# Editing a nanobody against UPF0311 protein KA514_01465

The target is UPF0311 protein KA514_01465 from Cytophagaceae, possibly a single domain of it: MELKLFIEAEIILGEVHDLGNRRIVRVMGGKFWSAELNGTILEGGGDWQNILSDGVVEIDTRYTLKTDDGALIYLTNQGLRDGGYMRTFSRFESNDARYAWVNKRLFVSDGAKVDGVVKHKFYEVK

The starting nanobody, numbered sequentially like the target, is: QVQLQESGGGLVQPGGSLRLSCAASGSIDSSFIMGWYRQDPGKGRELVALITYRGLTVYAGSVKGRFTISRDNAKNTVYLEMSSLKPEDTAVYYCNAFSTSESDYRIDFWGQGTQVTVSS

Folding the sequences together gives this model.
Amino acid sequence: MELKLFIEAEIILGEVHDLGNRRIVRVMGGKFWSAELNGTILEGGGDWQNILSDGVVEIDTRYTLKTDDGALIYLTNQGLRDGGYMRTFSRFESNDARYAWVNKRLFVSDGAKVDGVVKHKFYEVK
Amino acid sequence: QVQLQESGGGLVQPGGSLRLSCAASGSIDSSFIMGWYRQDPGKGRELVALITYRGLTVYAGSVKGRFTISRDNAKNTVYLEMSSLKPEDTAVYYCNAFSTSESDYRIDFWGQGTQVTVSS
Repeated sequence: MELKLFIEAEIILGEVHDLGNRRIVRVMGGKFWSAELNGTILEGGGDWQNILSDGVVEIDTRYTLKTDDGALIYLTNQGLRDGGYMRTFSRFESNDARYAWVNKRLFVSDGAKVDGVVKHKFYEVK
Repeated sequence: QVQLQESGGGLVQPGGSLRLSCAASGSIDSSFIMGWYRQDPGKGRELVALITYRGLTVYAGSVKGRFTISRDNAKNTVYLEMSSLKPEDTAVYYCNAFSTSESDYRIDFWGQGTQVTVSS
């Protein structure tokens, strides 16, 4: 089993709705790229975080990518953050024939906060 | 502590242009996202535009293509170039700077606001 880099992304987070252990963080937008696939992250997504008693954050993020060639790709991204450790399972969905192959693959990501944004590298599990 | 000072608001006719400026001082660094919100009396604040330290931008749909946000990191100043102004753009415009901690807790700083009025 091998990991192949699919895309990288930078995500701008926004408004926070804090209910204690539940924290909902809005996704305001961003960009994603690779050698062959580029585009923007649409507004309207969010991260439905669950903050555990030891401070670990369960990540549950959803947002939509729009490719420069006009396709939509939906992302769900679930995992853990603990300090500088951020790792997720990722699913991508698209009804565009150019990208529908992502429906049949599993992905993982490596994440970090850098310069006020969340950065992710998404890897296909081969 | 971060202090924000806006300037550049005023009265303009429909189709006109304005440039807003917001100078930040204090403990601001590369983790801060800066931007503009606007508010009509009796309503909540509405996002207009955001810009990151490295220049990634987000715009509200209602202003996309008409407004341009930019940032001079050496001066800790953010600008909003507003063109093709409409009466619906009339509002108090607030400069915002925010940073999230490692726990995603957001700490916001706000300016006092500058009035933009678009009227014939």

All structures and binding effects here are computed estimates that only experiments could confirm.

Trial 1. We begin in the binder's CDR2 with Leu56→Tyr. The leucine lies against the target's Ile12, Gly30 and Lys31. The edit comes out far behind in the prediction, and we keep the starting design. With tyrosine, the binder has no reliable docked position. A glycine lets a neighbour come right up to the target's backbone, so this spot may lack room for a large, rigid ring.

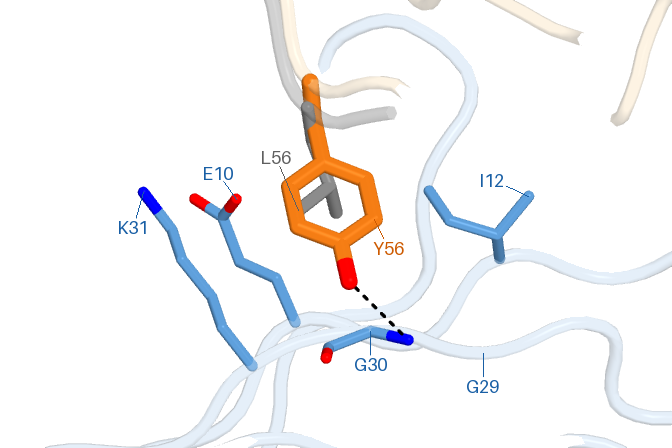
Leu56→Tyr near the target's Glu10, Ile12, Gly29, Gly30 and Lys31, with the old side chain gray, the new one orange and target residues blue. Only one of the repeated predictions is pictured each time, with dashes for its possible hydrogen bonds; the text goes by what most predictions agree on, which may be fewer bonds.

Trial 2. Next is Ser103→Asp in CDR3, where the serine makes a backbone hydrogen bond with the target's Arg23. This comes out ahead in the prediction and becomes the best design so far. The hydrogen bond stays, while the binder's Tyr53 picks up the target's Asp115 and its Leu56 picks up Glu10. No new salt bridge appears, but a negative charge may suit the neighbourhood of the target's Arg23 and Arg81.

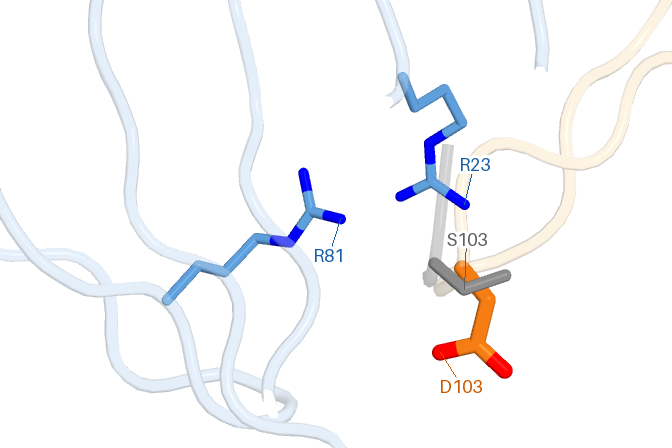
Ser103→Asp beside the target's Arg23 and Arg81.

Trial 3. Further along that loop we try Tyr105→Asp. The tyrosine only grazes the target's Asp18. The prediction puts the two designs about level, so tyrosine stays. The aspartate just brushes the target's Arg23, and with so little contact either way, this position probably contributes little.

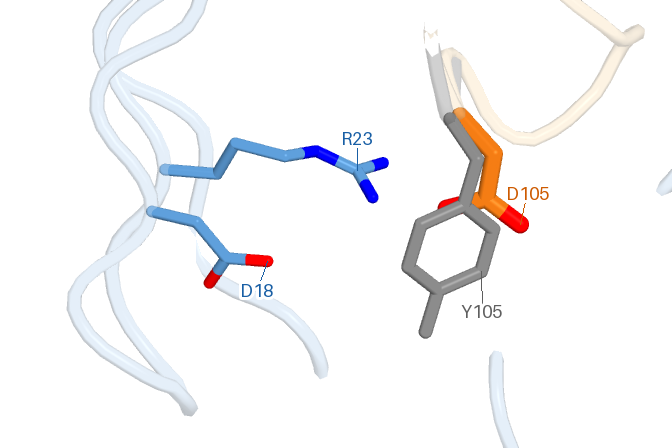
Tyr105→Asp with the target's Asp18 and Arg23.

Trial 4. Three edits come together: Arg54→Thr, Thr100→Ser and Asp103→Glu. Arg54 forms a salt bridge with the target's Asp115, though it sits near the like-charged Lys119. Thr100 hydrogen-bonds to the target's Lys113, and Asp103 has its backbone bond to Arg23. The set comes out behind in the prediction and is dropped. All the new residues make only glancing contact, and the binder's Tyr53 leaves Asp115, although its Ile33 gains the target's Gly116. The lost polar links are a plausible cause, but we cannot single out an edit.

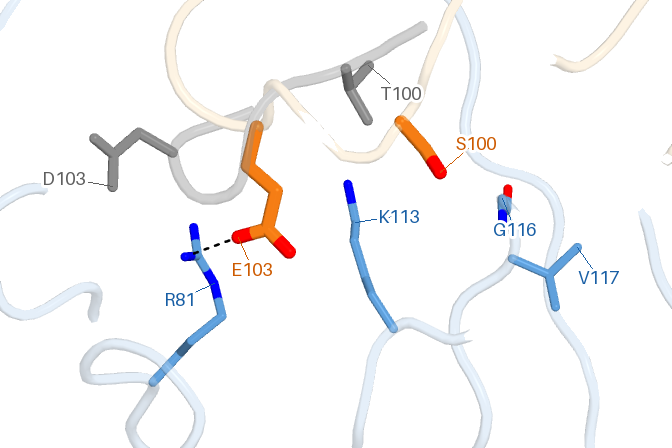
Asp103→Glu and Thr100→Ser with the target's Arg81, Lys113, Gly116 and Val117.

Trial 5. Back in CDR2, we have Leu50→Arg, replacing a leucine that rests on the target's Met28. In the prediction this falls far behind, and leucine remains. The complex no longer settles into a dependable arrangement. Most likely, a long, charged side chain is costly to bury against a greasy methionine.

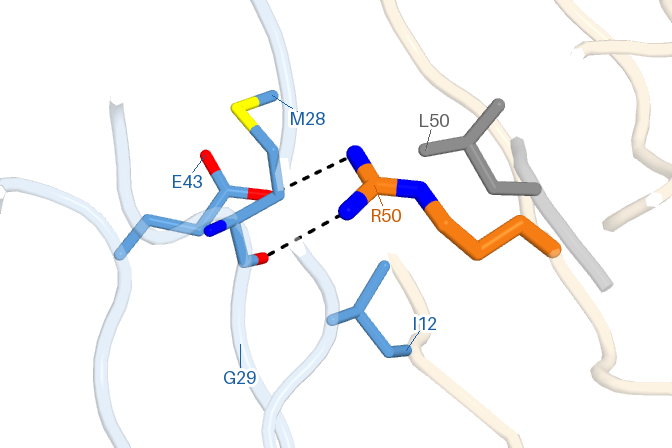
Leu50→Arg near the target's Ile12, Met28, Gly29 and Glu43.

Trial 6. Now take Asp104→Pro in CDR3. The aspartate hydrogen-bonds to the target's Gln49 and forms salt bridges with Arg81 and Lys113. The variant comes out far behind in the prediction, so we discard it. Proline leans on the target's Arg23, and the binder's Asp103 takes over the salt bridges. The binder's Ser101 loses its backbone bond to Lys113, and Thr100 now bonds there through backbone instead. Since the charges still find partners, the trouble may be that proline's constrained backbone reshapes the loop.

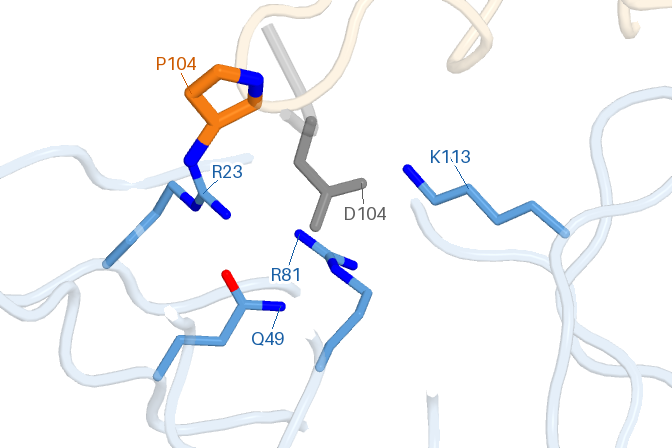
Asp104→Pro among the target's Arg23, Gln49, Arg81 and Lys113.

Trial 7. The edit is Arg54→Lys. The arginine lies against the target's Asp115 and pairs with its charge, close to Lys119. The result is roughly even in the prediction, and arginine is retained. Lysine preserves the salt bridge and is still near Lys119, though both it and the binder's Tyr53 lack the earlier packing on Asp115. Either positive side chain seems to serve.

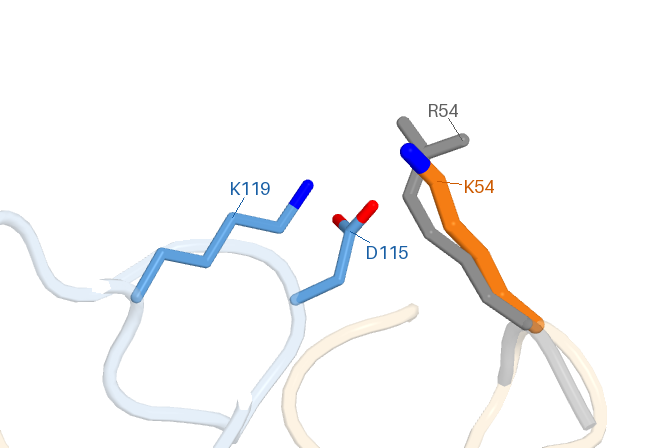
Arg54→Lys with the target's Asp115 and Lys119.

Trial 8. We move to Arg106→Ser in CDR3. This arginine rests on the target's Gly14 and hydrogen-bonds to its backbone. Serine comes out behind in the prediction and is set aside. It only skims the target's Val16, and the binder's Leu56 loses touch with Gly30. Serine is probably too short to reach the backbone of that strand.

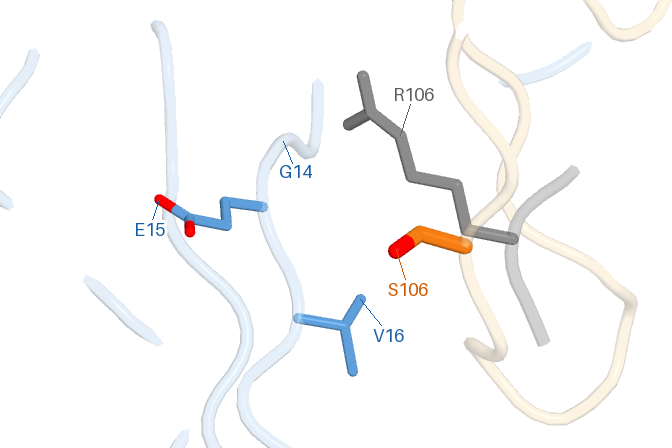
Arg106→Ser alongside the target's Gly14, Glu15 and Val16.

Trial 9. Here Thr52→Gly removes a CDR2 side chain that contacts the target's Ile12 and Val117. The prediction places it ahead, making it the best design so far. Glycine itself hardly meets Ile12, but the binder's Ile33 and Leu50 now both pack there, and Ile33 also reaches the target's Gly116. The branched threonine may have been holding these larger hydrophobic neighbours away from the surface.

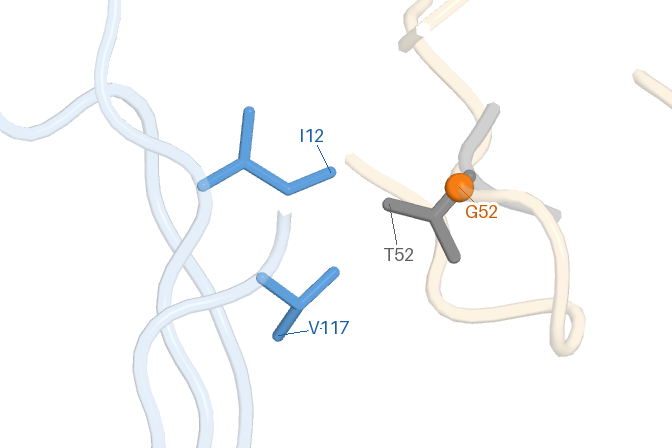
Thr52→Gly with the target's Ile12 and Val117.

Trial 10. With glycine in place, we try Asp104→Val. The aspartate still forms salt bridges with the target's Arg81 and Lys113. The two come out about level in the prediction, and we stay with aspartate. Valine gives up the bridges and only brushes the target's Asp18 and Arg23. So those charge pairs appear dispensable here, which supports the idea that proline's problem was loop shape.

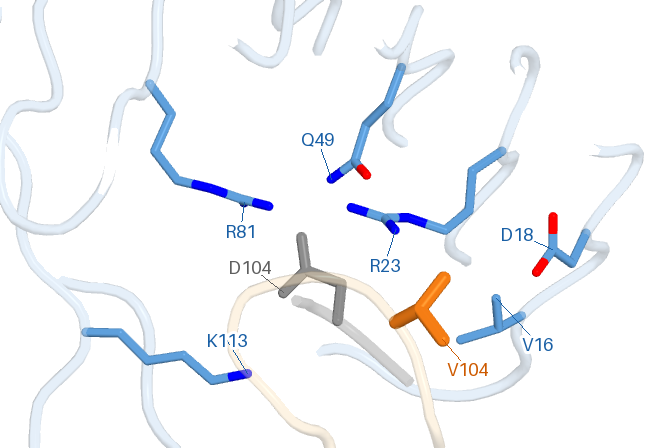
Asp104→Val with the target's Val16, Asp18, Arg23, Gln49, Arg81 and Lys113.

Trial 11. In CDR1 we make Ile33→Asp, where the isoleucine sits against the target's Ile12 and Gly116. This lands far behind in the prediction, so isoleucine stays. No trustworthy binding pose emerges. Aspartate would have to shed water against a nonpolar patch, near the target's negative Asp115, which likely accounts for the loss.

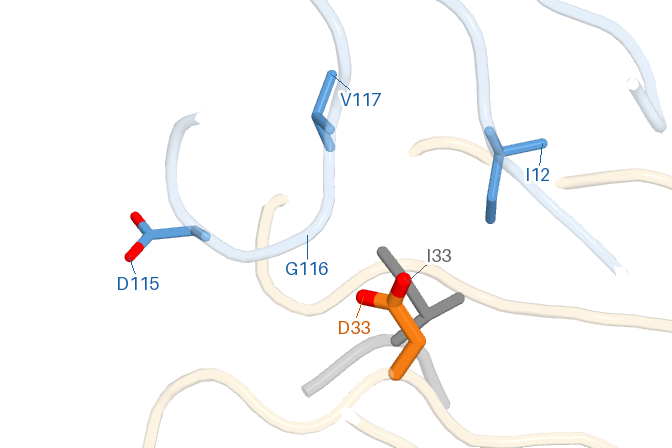
Ile33→Asp near the target's Ile12, Asp115, Gly116 and Val117.

Trial 12. Phe98→Tyr adds a hydroxyl to a CDR3 ring that makes only faint contact with the target's Ile12 and Leu13. It comes out ahead in the prediction, and we carry it forward. Tyrosine hydrogen-bonds to the backbone of the target's Leu13 and lies against Gly14, though the binder's Ile33 lets go of Gly116. The hydroxyl probably anchors the ring to an available backbone group on this strand.

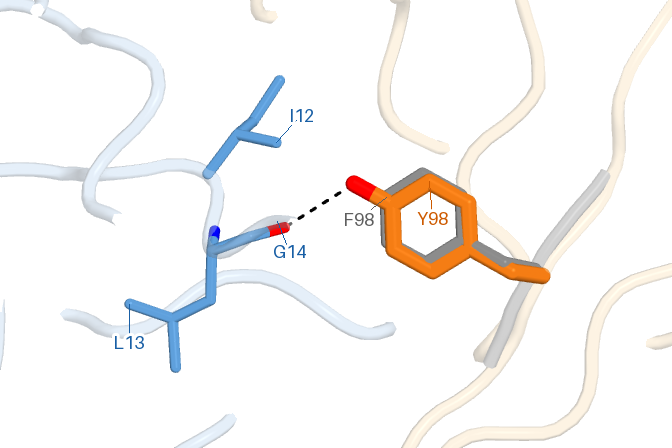
Phe98→Tyr beside the target's Ile12, Leu13 and Gly14.

Trial 13. Next comes Ser31→Pro in CDR1, at a serine that lightly touches the target's Asp115 and Gly116. The prediction has proline behind, and it is not kept. It does pack against Asp115, but the binder's neighbouring Ser30 loses its hydrogen bond and packing there. Proline may bend the loop so that a new contact displaces a more useful one.

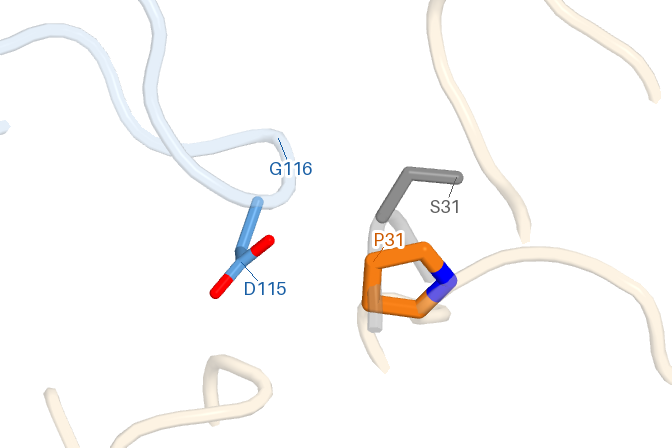
Ser31→Pro with the target's Asp115 and Gly116.

Trial 14. This trial combines Gly52→Ala, Thr100→Ile and Tyr105→Glu. Gly52 grazes the target's Ile12 and Val117, Thr100 hydrogen-bonds to Lys113, and Tyr105 has no lasting contact. Together they come out ahead in the prediction and form the best design so far. Alanine packs against the target's Ile12, isoleucine trades the hydrogen bond for contact with Leu13 and Val16, and glutamate stays clear of the target. The binder's Ile33 regains Gly116, while its Leu56 loses Val117. Added hydrophobic packing is a reasonable explanation, but no edit is tested alone.

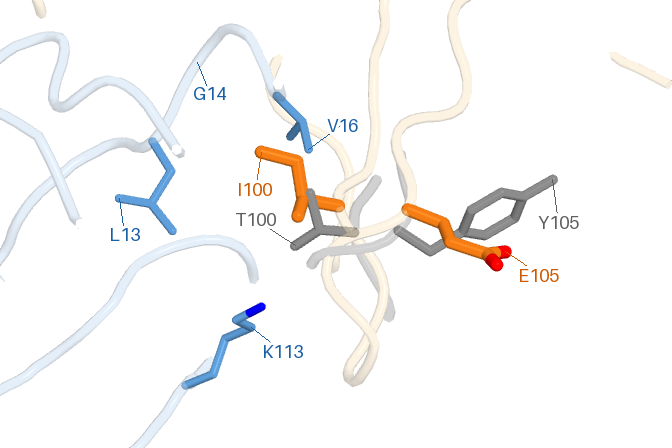
Thr100→Ile and Tyr105→Glu with the target's Leu13, Gly14, Val16 and Lys113.

Trial 15. We now group Ile33→Leu, Ile100→Phe and Arg106→Val. Ile33 touches the target's Ile12 and Gly116, Ile100 touches Leu13 and Val16, and Arg106 bonds to the backbone of Gly14. The combination comes out behind in the prediction, and none of it is kept. Leucine holds only Ile12, phenylalanine extends to the target's Arg23, Val25 and Lys113, and valine rests on Val16. The binder's Tyr98 gains a bond to Gly14, but its Leu50 and Ala52 leave Ile12, and its Leu56 leaves Ile11. That loosening of CDR2 may outweigh the gains, though we cannot say which edit causes it.

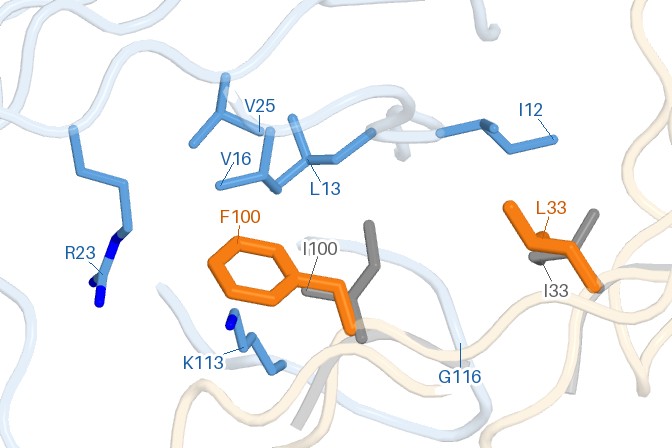
Ile100→Phe and Ile33→Leu with the target's Ile12, Leu13, Val16, Arg23, Val25, Lys113 and Gly116.

Trial 16. Ile33→Trp puts a large ring where isoleucine meets the target's Ile12 and Gly116. In the prediction it comes out far behind, and we keep isoleucine. Tryptophan contacts the target's Ile12 and Val117 and hydrogen-bonds to the backbone of Asp115. However, the binder's Leu50 and Ala52 come off Ile12, and its Tyr53 comes off Asp115. The ring seems to act as a wedge, so this position probably needs a modest size as well as nonpolar character.

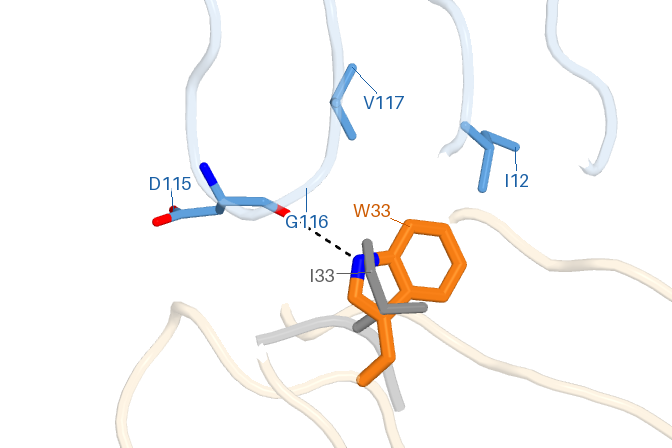
Ile33→Trp among the target's Ile12, Asp115, Gly116 and Val117.

Trial 17. We return to CDR1 for Ser31→Asn, with the serine still just brushing the target's Asp115 and Gly116. Neither pulls ahead in the prediction, so serine remains. Asparagine makes the same light contacts and, unlike proline, presumably leaves the loop's shape alone.

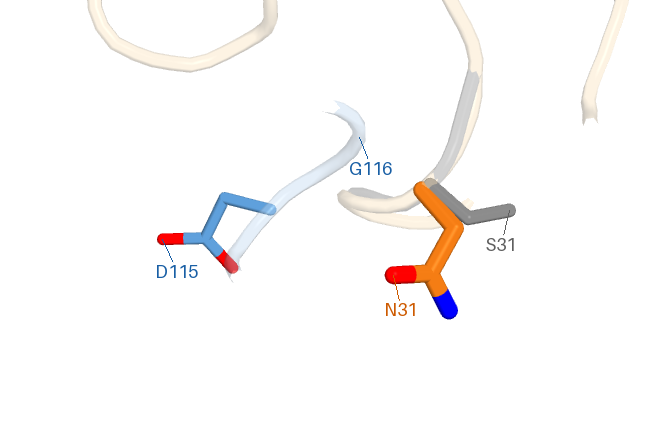
Ser31→Asn next to the target's Asp115 and Gly116.

Trial 18. In CDR3, Ile100→Met replaces a side chain lying on the target's Leu13 and Val16. The prediction is about level, and isoleucine is retained. Methionine keeps only Val16. The binder's Glu102 gains a backbone bond to the target's Lys113, while its Asp104 loses a salt bridge with Arg23. These shifts may offset each other, and either nonpolar side chain seems acceptable.

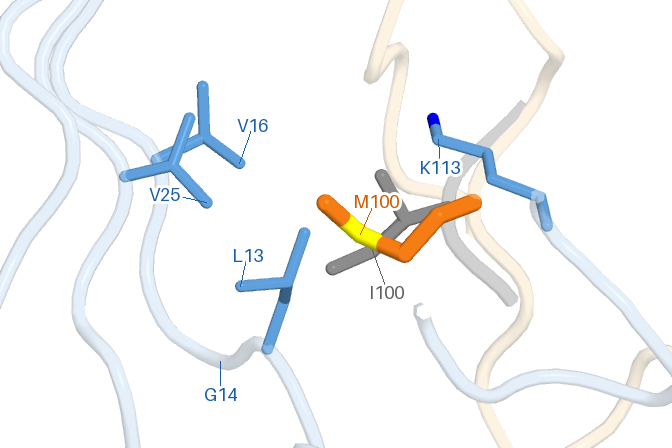
Ile100→Met with the target's Leu13, Gly14, Val16, Val25 and Lys113.

The best design overall comes from trial 14 and carries Thr52→Ala, Phe98→Tyr, Thr100→Ile, Ser103→Asp and Tyr105→Glu. It comes out far ahead of the start in the prediction, with a confidently modelled interface.

Its sequence is: QVQLQESGGGLVQPGGSLRLSCAASGSIDSSFIMGWYRQDPGKGRELVALIAYRGLTVYAGSVKGRFTISRDNAKNTVYLEMSSLKPEDTAVYYCNAYSISEDDERIDFWGQGTQVTVSS

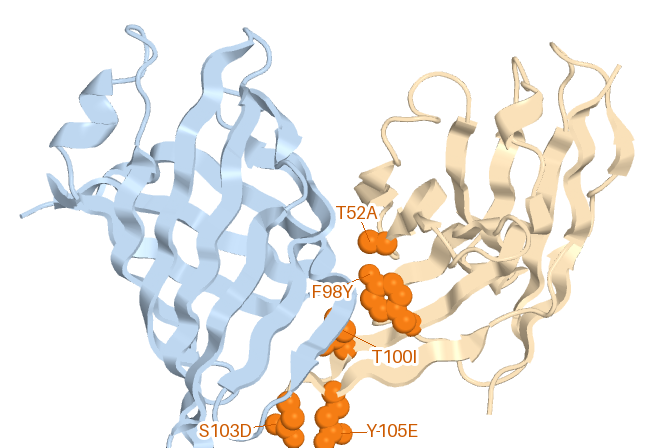
The whole final complex, with the target pale blue, the binder pale orange and the side chains that differ from the start as orange spheres.

So what does this target want? The predictions favor a close hydrophobic fit around its Ile12, Met28 and Gly30, supplied by the binder's Ile33, Leu50, Leu56 and Val58, with a very small residue at 52. Along the target's strand from Leu13 to Val16, they favor side chains that reach the backbone, Tyr98 and Arg106, and accept isoleucine or methionine at binder position 100.

Around that core, the predictions favor keeping the binder's Ser30 and a positive residue at 54 against the target's Asp115. They also favor aspartate at 103, in a CDR3 stretch that makes backbone hydrogen bonds with the target's Arg23, Arg81 and Lys113. Binder position 105 looks tolerant, and 104 can do without its charge. The things to avoid are charges at 33 or 50, bulky rings at 33 or 56, a short serine at 106, and proline at 31 or 104.